# Designing a nanobody against an Arf-GAP domain-containing protein

The target is an Arf-GAP domain-containing protein from Pseudo-nitzschia, possibly just one domain of it.

Target sequence: MMEMQCTENPATLRKVSRELEELRHQDSISRCGTHSDGMPFPRSCRKLLQSIPGNSKCVDCDNRNPDWASVTYGVLMCTVCAGRHRSYGVATSRVRSISMDSWSHSQVLTMLEGGNEQLQHFYNRHDMGKKSKFFDQRYYTKAARFYRTNMESHVAMIGRIGQWMGRAESRRVATRKIIKDKYHTRSPATSQQQHVRGVPVRC

Starting nanobody, numbered sequentially along the chain: QVQLQESGGGLVQPGGSLRLSCAASGSLASFPMAGWYRQPPGKQREWVATILSDGKKGYADSVKGRFAISRDNAKNTVYLQMNDLKPEDTAVYYCNANKSDRESWGQGTQVTVSS

Computed backbone of the complex, before any changes:
Amino acid sequence: MMEMQCTENPATLRKVSRELEELRHQDSISRCGTHSDGMPFPRSCRKLLQSIPGNSKCVDCDNRNPDWASVTYGVLMCTVCAGRHRSYGVATSRVRSISMDSWSHSQVLTMLEGGNEQLQHFYNRHDMGKKSKFFDQRYYTKAARFYRTNMESHVAMIGRIGQWMGRAESRRVATRKIIKDKYHTRSPATSQQQHVRGVPVRC
Amino acid sequence: QVQLQESGGGLVQPGGSLRLSCAASGSLASFPMAGWYRQPPGKQREWVATILSDGKKGYADSVKGRFAISRDNAKNTVYLQMNDLKPEDTAVYYCNANKSDRESWGQGTQVTVSS
């Protein structure tokens, strides 16, 4: 049985939580106009990010020490794969440099809630692993769209809860939300959101 | 926002060389990533080469060893030296620069490799 093991000791989480709150504050200040730049990826968040399972190697090619990100999937990539992701277009993958770009609260939170191993396991479960004939097209699939849509919803929910309490607590919160949504539907159309949220077909 | 303009494309025989230039209207040094992309006839745009602001470089497998990317920050220009050109290198070549949510593309320059 595999268990997600990430070192989230209390001192580290305290520093990360403080850095996330600073980002939230800066985001609200920067809403004047289009200029929100100036906040680097926070130092303690970056240290925790590097410890997340799978993040020591590029998600796509296993090249060491990835320093580029897709904020769409919450994953780390090497320079080569980051360049390739830019050719996919921003609707499919949004690329950022950990060291050279500015970062918002939701973008950093996406990285802390994601992880390379998490996406790789998802693709393996959908027959899009490295040995699959569908591997080269994996980001253009309905499964990839589901993953990025689910990630966006998850991060939005977790970001509203207040102080971030680590990845494990985020998973517990998400589980309780799913259970509540099953039992608190207001109409037949609302209960069918599970059906639509699976792998929706765009018209 | 930075405006990009490619130049240096043209018709060349197989085995020949070309040097593409991408001139920027502003400071390229502040962009963490700049790069070259190409769109072959009837195909999707594909990545060719990347240069980071710290000088790190990356190349697609199909061009590695034949193409060299470089930048001149004083001239706000990114270059692509293309050697040992092959017919499959025929494409419109685009320059790209990116910082955070700001992305710029040039209009492209045609490269045709034909005998």

None of these binders has been made or tested, so all structures and binding effects are predictions.

## Isoleucine in place of Pro32

The first candidate puts isoleucine in place of Pro32, a residue in the binder's CDR1 loop that rests against target Met100. The mutation is expected to hurt, so the starting design remains the parent, the best design so far on which each candidate is built.

Ile32 reaches target Trp68 and Asp101 as well as Met100, but binder Ser100 loses a hydrogen bond to target Ser102. Proline restricts the backbone, and the loop shape it supports may matter more than extra contacts.

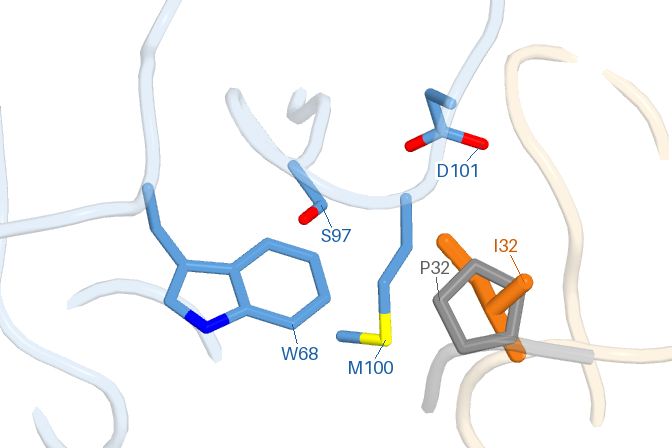
Isoleucine (new side chain, orange) in place of Pro32 (old side chain, gray), with target Trp68, Ser97, Met100 and Asp101 in blue. In every panel, a dashed line is a polar contact in that particular model; the text follows the consensus of the predictions, so the two can differ.

## Arginine in place of Lys99, tyrosine in place of Arg102

Both mutations lie in CDR3, where Lys99 grazes target Asp101 and Arg102 forms a salt bridge with target Asp37. The candidate is predicted to bind far worse and is dropped.

No reliable bound structure emerges. Tyrosine cannot supply the positive charge of the salt bridge, which may contribute, but either mutation could be responsible.

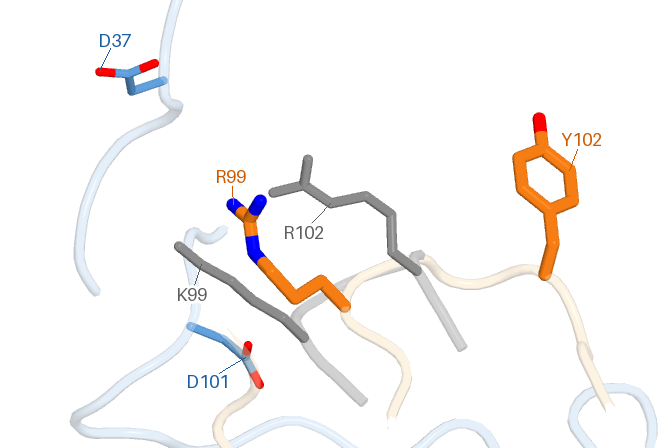
Arginine in place of Lys99 and tyrosine in place of Arg102, with target Asp37 and Asp101.

## Alanine in place of Pro32, serine in place of Asp101

Binder Pro32 lies against target Met100, while the binder's own Asp101, in CDR3, forms salt bridges with target Arg94 and Arg96. Replacing both leaves the candidate behind in the prediction, and the parent stays.

Its placement on the target is uncertain. A looser CDR1 and a missing negative charge are both plausible costs.

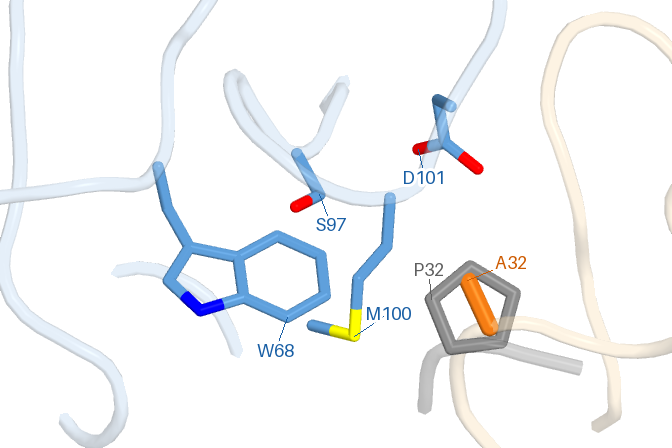
Alanine in place of Pro32, with target Trp68, Ser97, Met100 and Asp101.

## Alanine in place of Ser53

Ser53, in CDR2, only brushes target Met100. With alanine there, predicted binding is about the same, and the mutation is not kept.

Ala53 makes the same faint contact, and binder Met33 gains packing against target Ala82. The serine hydroxyl appears to contribute little.

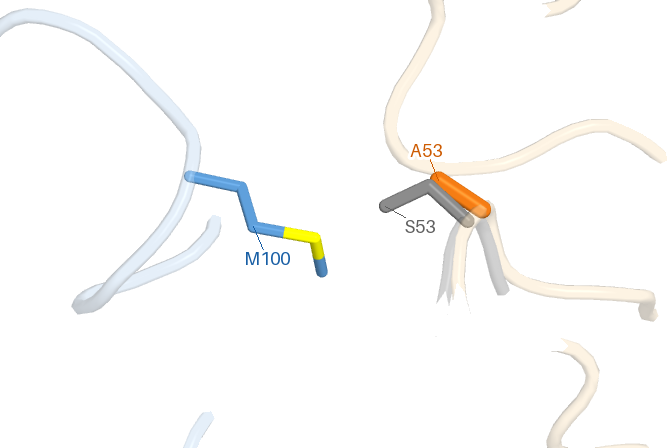
Alanine in place of Ser53, with target Met100.

## Leucine in place of Pro32, tryptophan in place of Leu52

This candidate enlarges Pro32, which meets target Met100, and CDR2's Leu52, which sits against target Trp68 and Thr79. The pair is expected to hurt badly and is discarded.

The complex cannot be modelled with confidence. The larger side chains may crowd an already close fit, though losing the proline could be enough by itself.

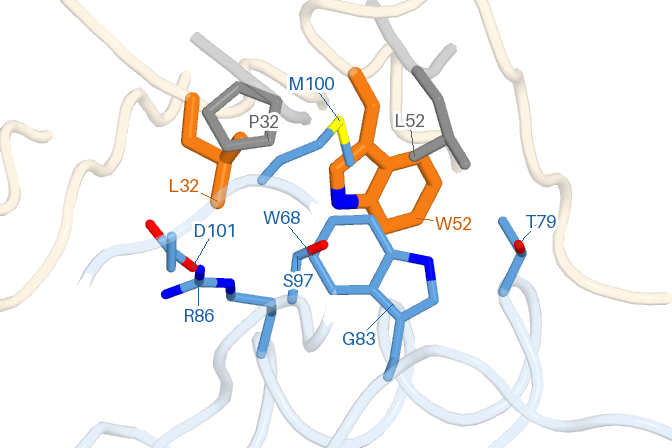
Leucine in place of Pro32 and tryptophan in place of Leu52, with target residues including Trp68, Thr79, Arg86 and Met100.

## Serine in place of Asp101

Here the only mutation is serine in place of binder Asp101, the partner of target Arg94 and Arg96. The candidate is predicted to bind worse, so aspartate stays.

There is no dependable structure to inspect, but the cost now belongs to this one position. A short, neutral serine probably cannot stand in for a carboxylate beside positively charged arginines.

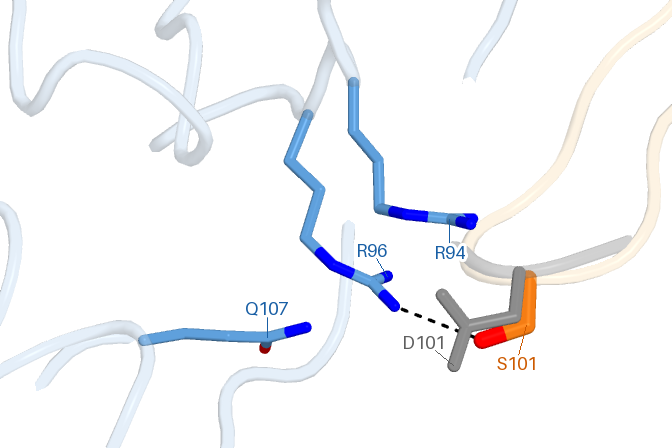
Serine in place of binder Asp101, with target Arg94, Arg96 and Gln107.

## Tyrosine in place of Phe31, asparagine in place of Asp54

Neither Phe31 in CDR1 nor Asp54 in CDR2 touches the target consistently. The double mutant comes out ahead in the prediction and becomes the parent.

The new residues make no lasting contact either. Binder Met33 gains packing on target Ala82, but it also did so with Ala53, to no benefit, so the contacts do not explain the result. The added hydroxyl or the removed negative charge may act indirectly.

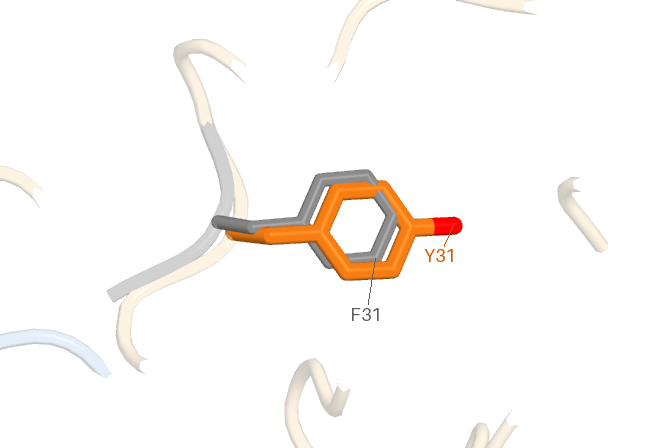
Tyrosine in place of Phe31, with no target residue near enough to be drawn.

## Serine in place of Pro32, isoleucine in place of Glu103

Pro32 still leans on target Met100, and Glu103 in CDR3 lightly touches target Arg86 and Val90. Together these mutations are expected to hurt, and neither is carried forward.

Ser32 keeps the Met100 contact and hydrogen-bonds to target Asp101, while binder Lys99 gains a hydrogen bond to the backbone of target Met100. These bonds apparently fail to repay the loss of proline's rigidity, glutamate's charge, or both.

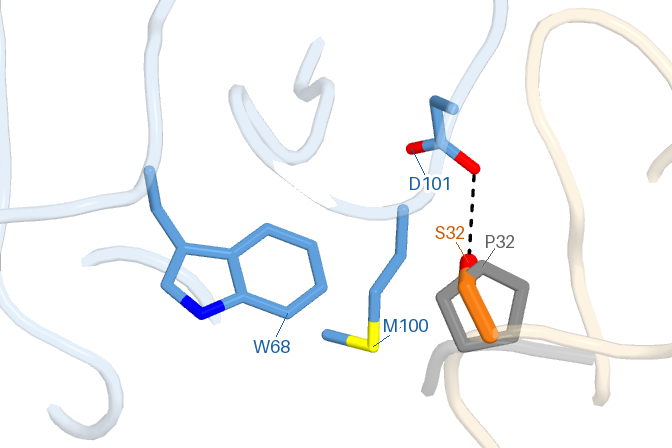
Serine in place of Pro32, with target Trp68, Met100 and Asp101.

## Isoleucine in place of Pro32, alongside Tyr31 and Asn54

Isoleucine again replaces the proline beside target Met100, now in the updated parent. This candidate falls far behind in the prediction and is set aside.

It has no convincing bound arrangement, which fits the idea that a bulky, branched residue disturbs CDR1 here.

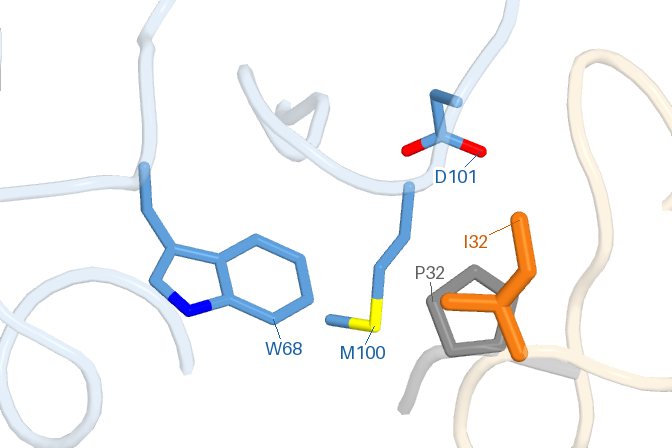
Isoleucine in place of Pro32, with target Trp68, Met100 and Asp101.

## Leucine in place of Lys99, lysine in place of Arg102

In this parent, binder Lys99 skims target Asp101, and binder Arg102 only just reaches target His35. The candidate is predicted to bind much worse, leaving the parent unchanged.

No trustworthy complex results, and such faint original contacts do not explain so large a loss. Both candidates that alter this pair fare poorly, so one or both residues may support the shape or charge balance of CDR3.

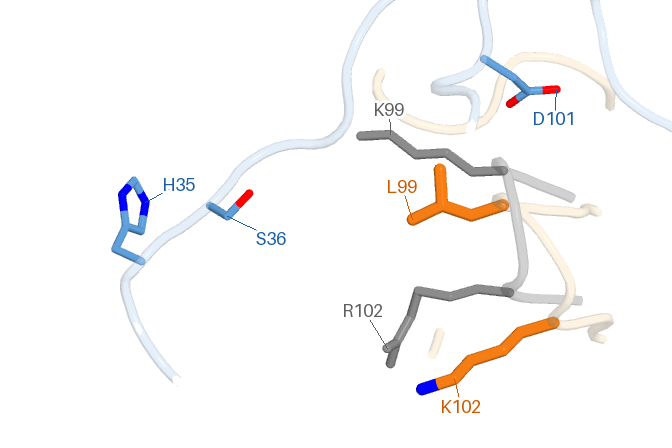
Leucine in place of Lys99 and lysine in place of Arg102, with target His35, Ser36 and Asp101.

## Serine in place of Asn98, glycine in place of Ser100

In CDR3, Asn98 packs against target Arg86 and hydrogen-bonds to it, while Ser100 hydrogen-bonds to target Asp101 and Ser102. The candidate comes out about level in the prediction and is not adopted.

Ser98 preserves both interactions with Arg86, whereas Gly100 keeps only the backbone bond to target Asp101. Either the lost bonds are worth little, or a gain at one position offsets a loss at the other.

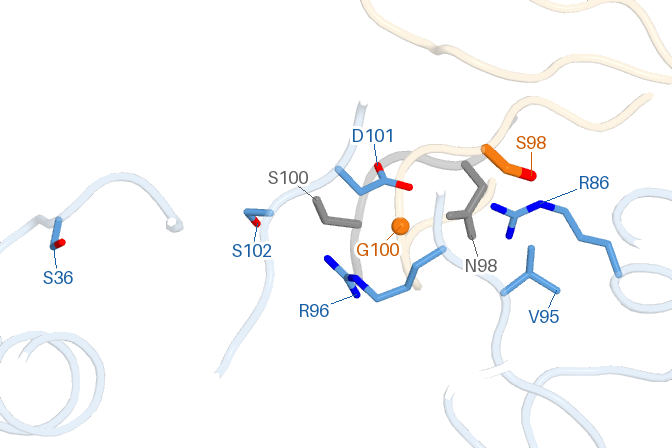
Serine in place of Asn98 and glycine in place of Ser100, with target residues including Arg86, Asp101 and Ser102.

## Alanine in place of Gly58

Gly58, in CDR2, makes glancing contact with target Val80. Alanine here is expected to help greatly, and this candidate becomes the parent.

Ala58 lightly touches both Thr79 and Val80 on a target helix, and the binder's framework Arg45 gains a hydrogen bond to the backbone of target Ser87. The added contact is modest for such a gain. Alanine is less flexible than glycine, so it may also steady the backbone and seat the nanobody better along the helix.

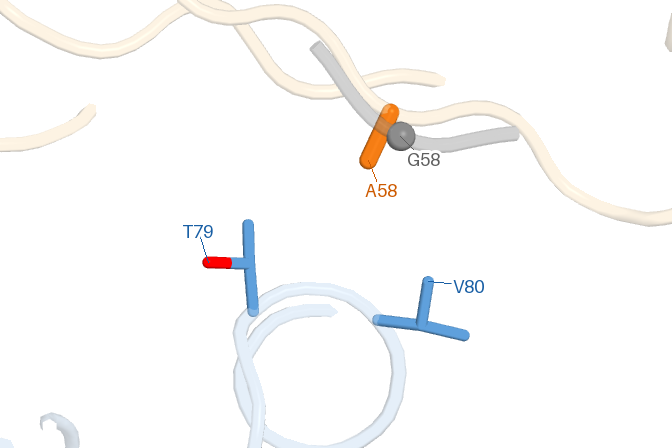
Alanine in place of Gly58, with target Thr79 and Val80.

## Aspartate in place of Met33, serine in place of Thr50

Met33 in CDR1 nestles against target Trp68 and Ala82, and Thr50 in CDR2 brushes target Thr79 and Gly83. This candidate comes out far behind in the prediction and is dropped.

Asp33 still meets Trp68 and forms a salt bridge with target Arg86, but no longer packs on Ala82. Ser50 has no stable contact. Stripping water from a carboxylate beside a nonpolar patch may cost more than the salt bridge returns, although Ser50 could share the blame.

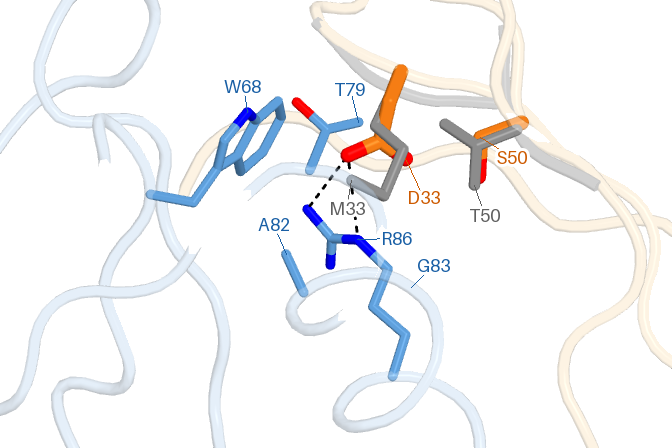
Aspartate in place of Met33 and serine in place of Thr50, with target Trp68, Thr79, Ala82, Gly83 and Arg86.

## Alanine in place of Asn98

Binder Asn98 contacts target Arg86 through both packing and a hydrogen bond. With alanine in its place, the candidate is predicted to bind better and takes over as the parent.

Ala98 keeps the packing and gives up the bond. An interface hydrogen bond replaces bonds to water, so its net value can be small, and a compact methyl group may fit more comfortably against the arginine.

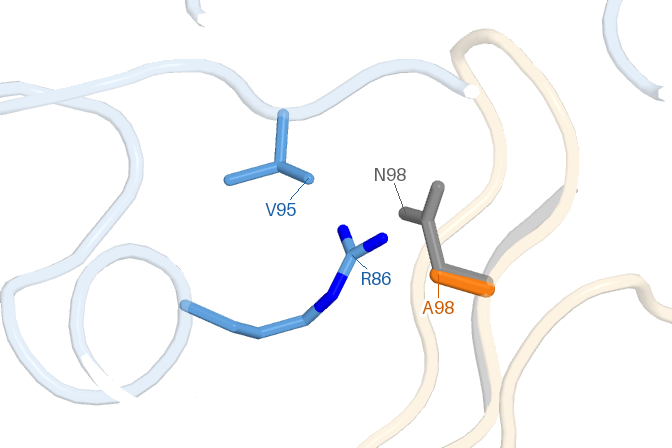
Alanine in place of Asn98, with target Arg86 and Val95.

## Phenylalanine in place of Ala98

The newly introduced Ala98 lies against target Arg86. Phenylalanine here is expected to hurt severely, so alanine is retained.

The binder can no longer be placed with confidence. Aromatic rings often stack well on arginine, but this site probably lacks the room.

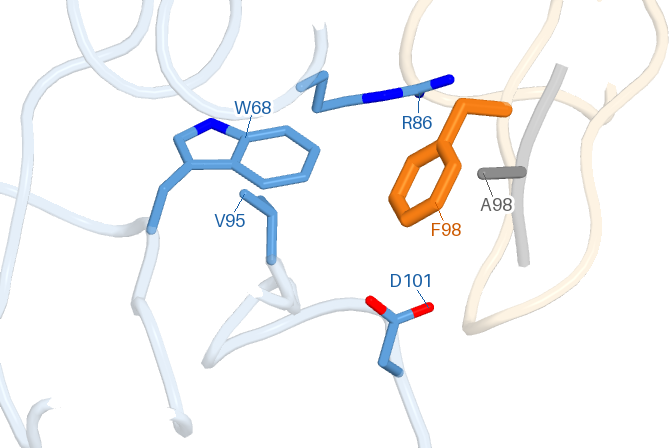
Phenylalanine in place of Ala98, with target Trp68, Arg86, Val95 and Asp101.

## Isoleucine in place of Pro32, alongside Ala58 and Ala98

The current parent now receives isoleucine in place of Pro32, still the neighbor of target Met100. The candidate is predicted to bind far worse and is not kept.

Ile32 contacts target Met100 and Asp101. Binder Ser100 gains hydrogen bonds to target Arg86 and Arg96 but loses one to the backbone of target Ser102, and binder Asp101 gains packing on target Arg94. Binder Met33 and Asn96 lose their packing on target Ala82 and Arg86, respectively. The mutation seems to shift the wider interface into a poorer fit.

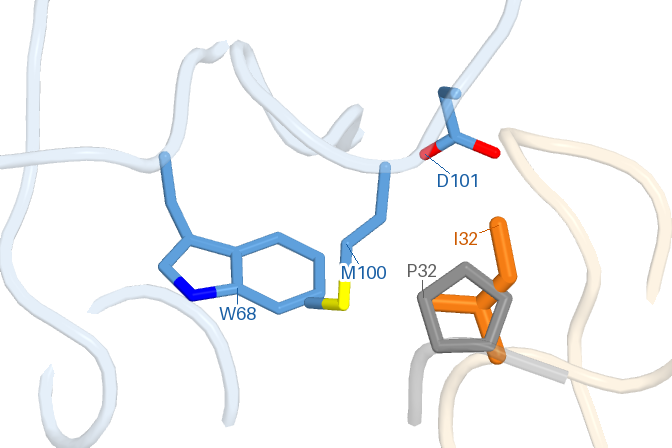
Isoleucine in place of Pro32, shown with target Trp68, Met100 and Asp101.

## Threonine in place of Lys56

Lys56, in CDR2, is in marginal contact with target Thr79. Threonine leaves predicted binding essentially unchanged, and the parent stands.

Thr56 makes no persistent contact, suggesting that the lysine's light touch matters little.

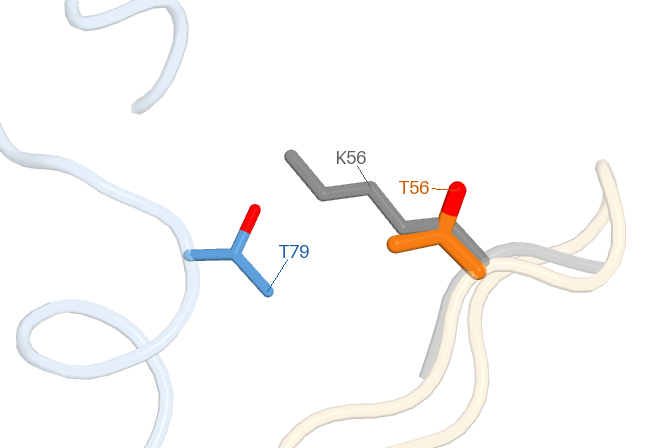
Threonine in place of Lys56, with target Thr79.

## Glutamine in place of Pro32

This mutation puts a long, polar side chain where proline meets target Met100. It comes out far behind in the prediction, and proline stays.

Gln32 packs against Met100 and hydrogen-bonds to its backbone and to target Asp101. Elsewhere, binder Met33, Arg45 and Asn96 lose their respective contacts with target Ala82, Ser87 and Arg86. The local gains appear to come at the expense of the fit along the target helix.

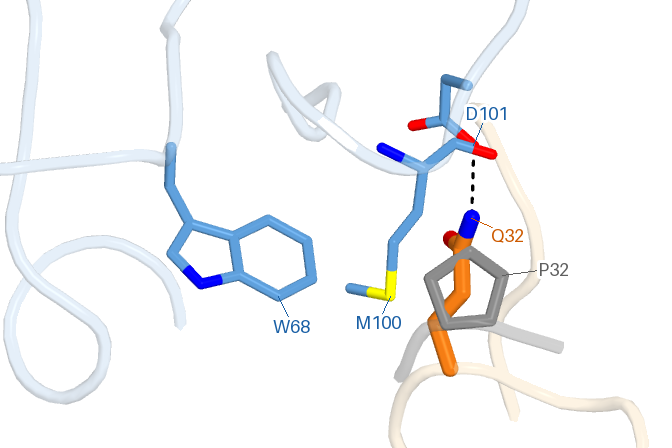
Glutamine in place of Pro32, with target Trp68, Met100 and Asp101.

## The resulting design and what this target wants

The best design carries tyrosine in place of Phe31, asparagine in place of Asp54, and alanine in place of both Gly58 and Asn98. It is predicted to bind far better than the starting nanobody, and its interface is modelled with confidence.

Final sequence: QVQLQESGGGLVQPGGSLRLSCAASGSLASYPMAGWYRQPPGKQREWVATILSNGKKAYADSVKGRFAISRDNAKNTVYLQMNDLKPEDTAVYYCNAAKSDRESWGQGTQVTVSS

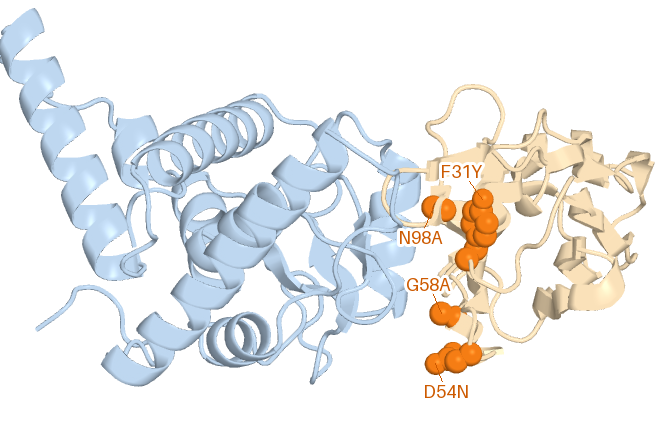
The whole final complex, with the target pale blue, the binder pale orange, and its changed side chains Tyr31, Asn54, Ala58 and Ala98 as orange spheres.

The predictions favor a binder that covers target Trp68 and the helix from Thr79 to Ser87 with nonpolar and aromatic side chains, here Met33, Tyr37, Trp47 and Leu52. Target Arg86 is a hub: binder Met33, Tyr37, Asn96 and Ala98 pack around it, and Glu103 pairs with its charge. Binder Gln44 rests on target Tyr140, Arg45 bonds to the backbone of target Ser87, and Ser100 bonds to target Asp101 and Ser102, though no mutation tests these three positions individually.

The clearest predicted preferences in the binder are proline at 32, a small alanine at 58 and 98, and an acidic residue at 101 facing target Arg96. Tyr31 and Asn54 are supported only as a pair, as is keeping Lys99 and Arg102. The predictions argue against replacing Pro32, even to gain hydrogen bonds, and against a large ring at 98. Less certainly, because each came with a second mutation, they also discourage extra bulk at 52 and a negative charge at 33.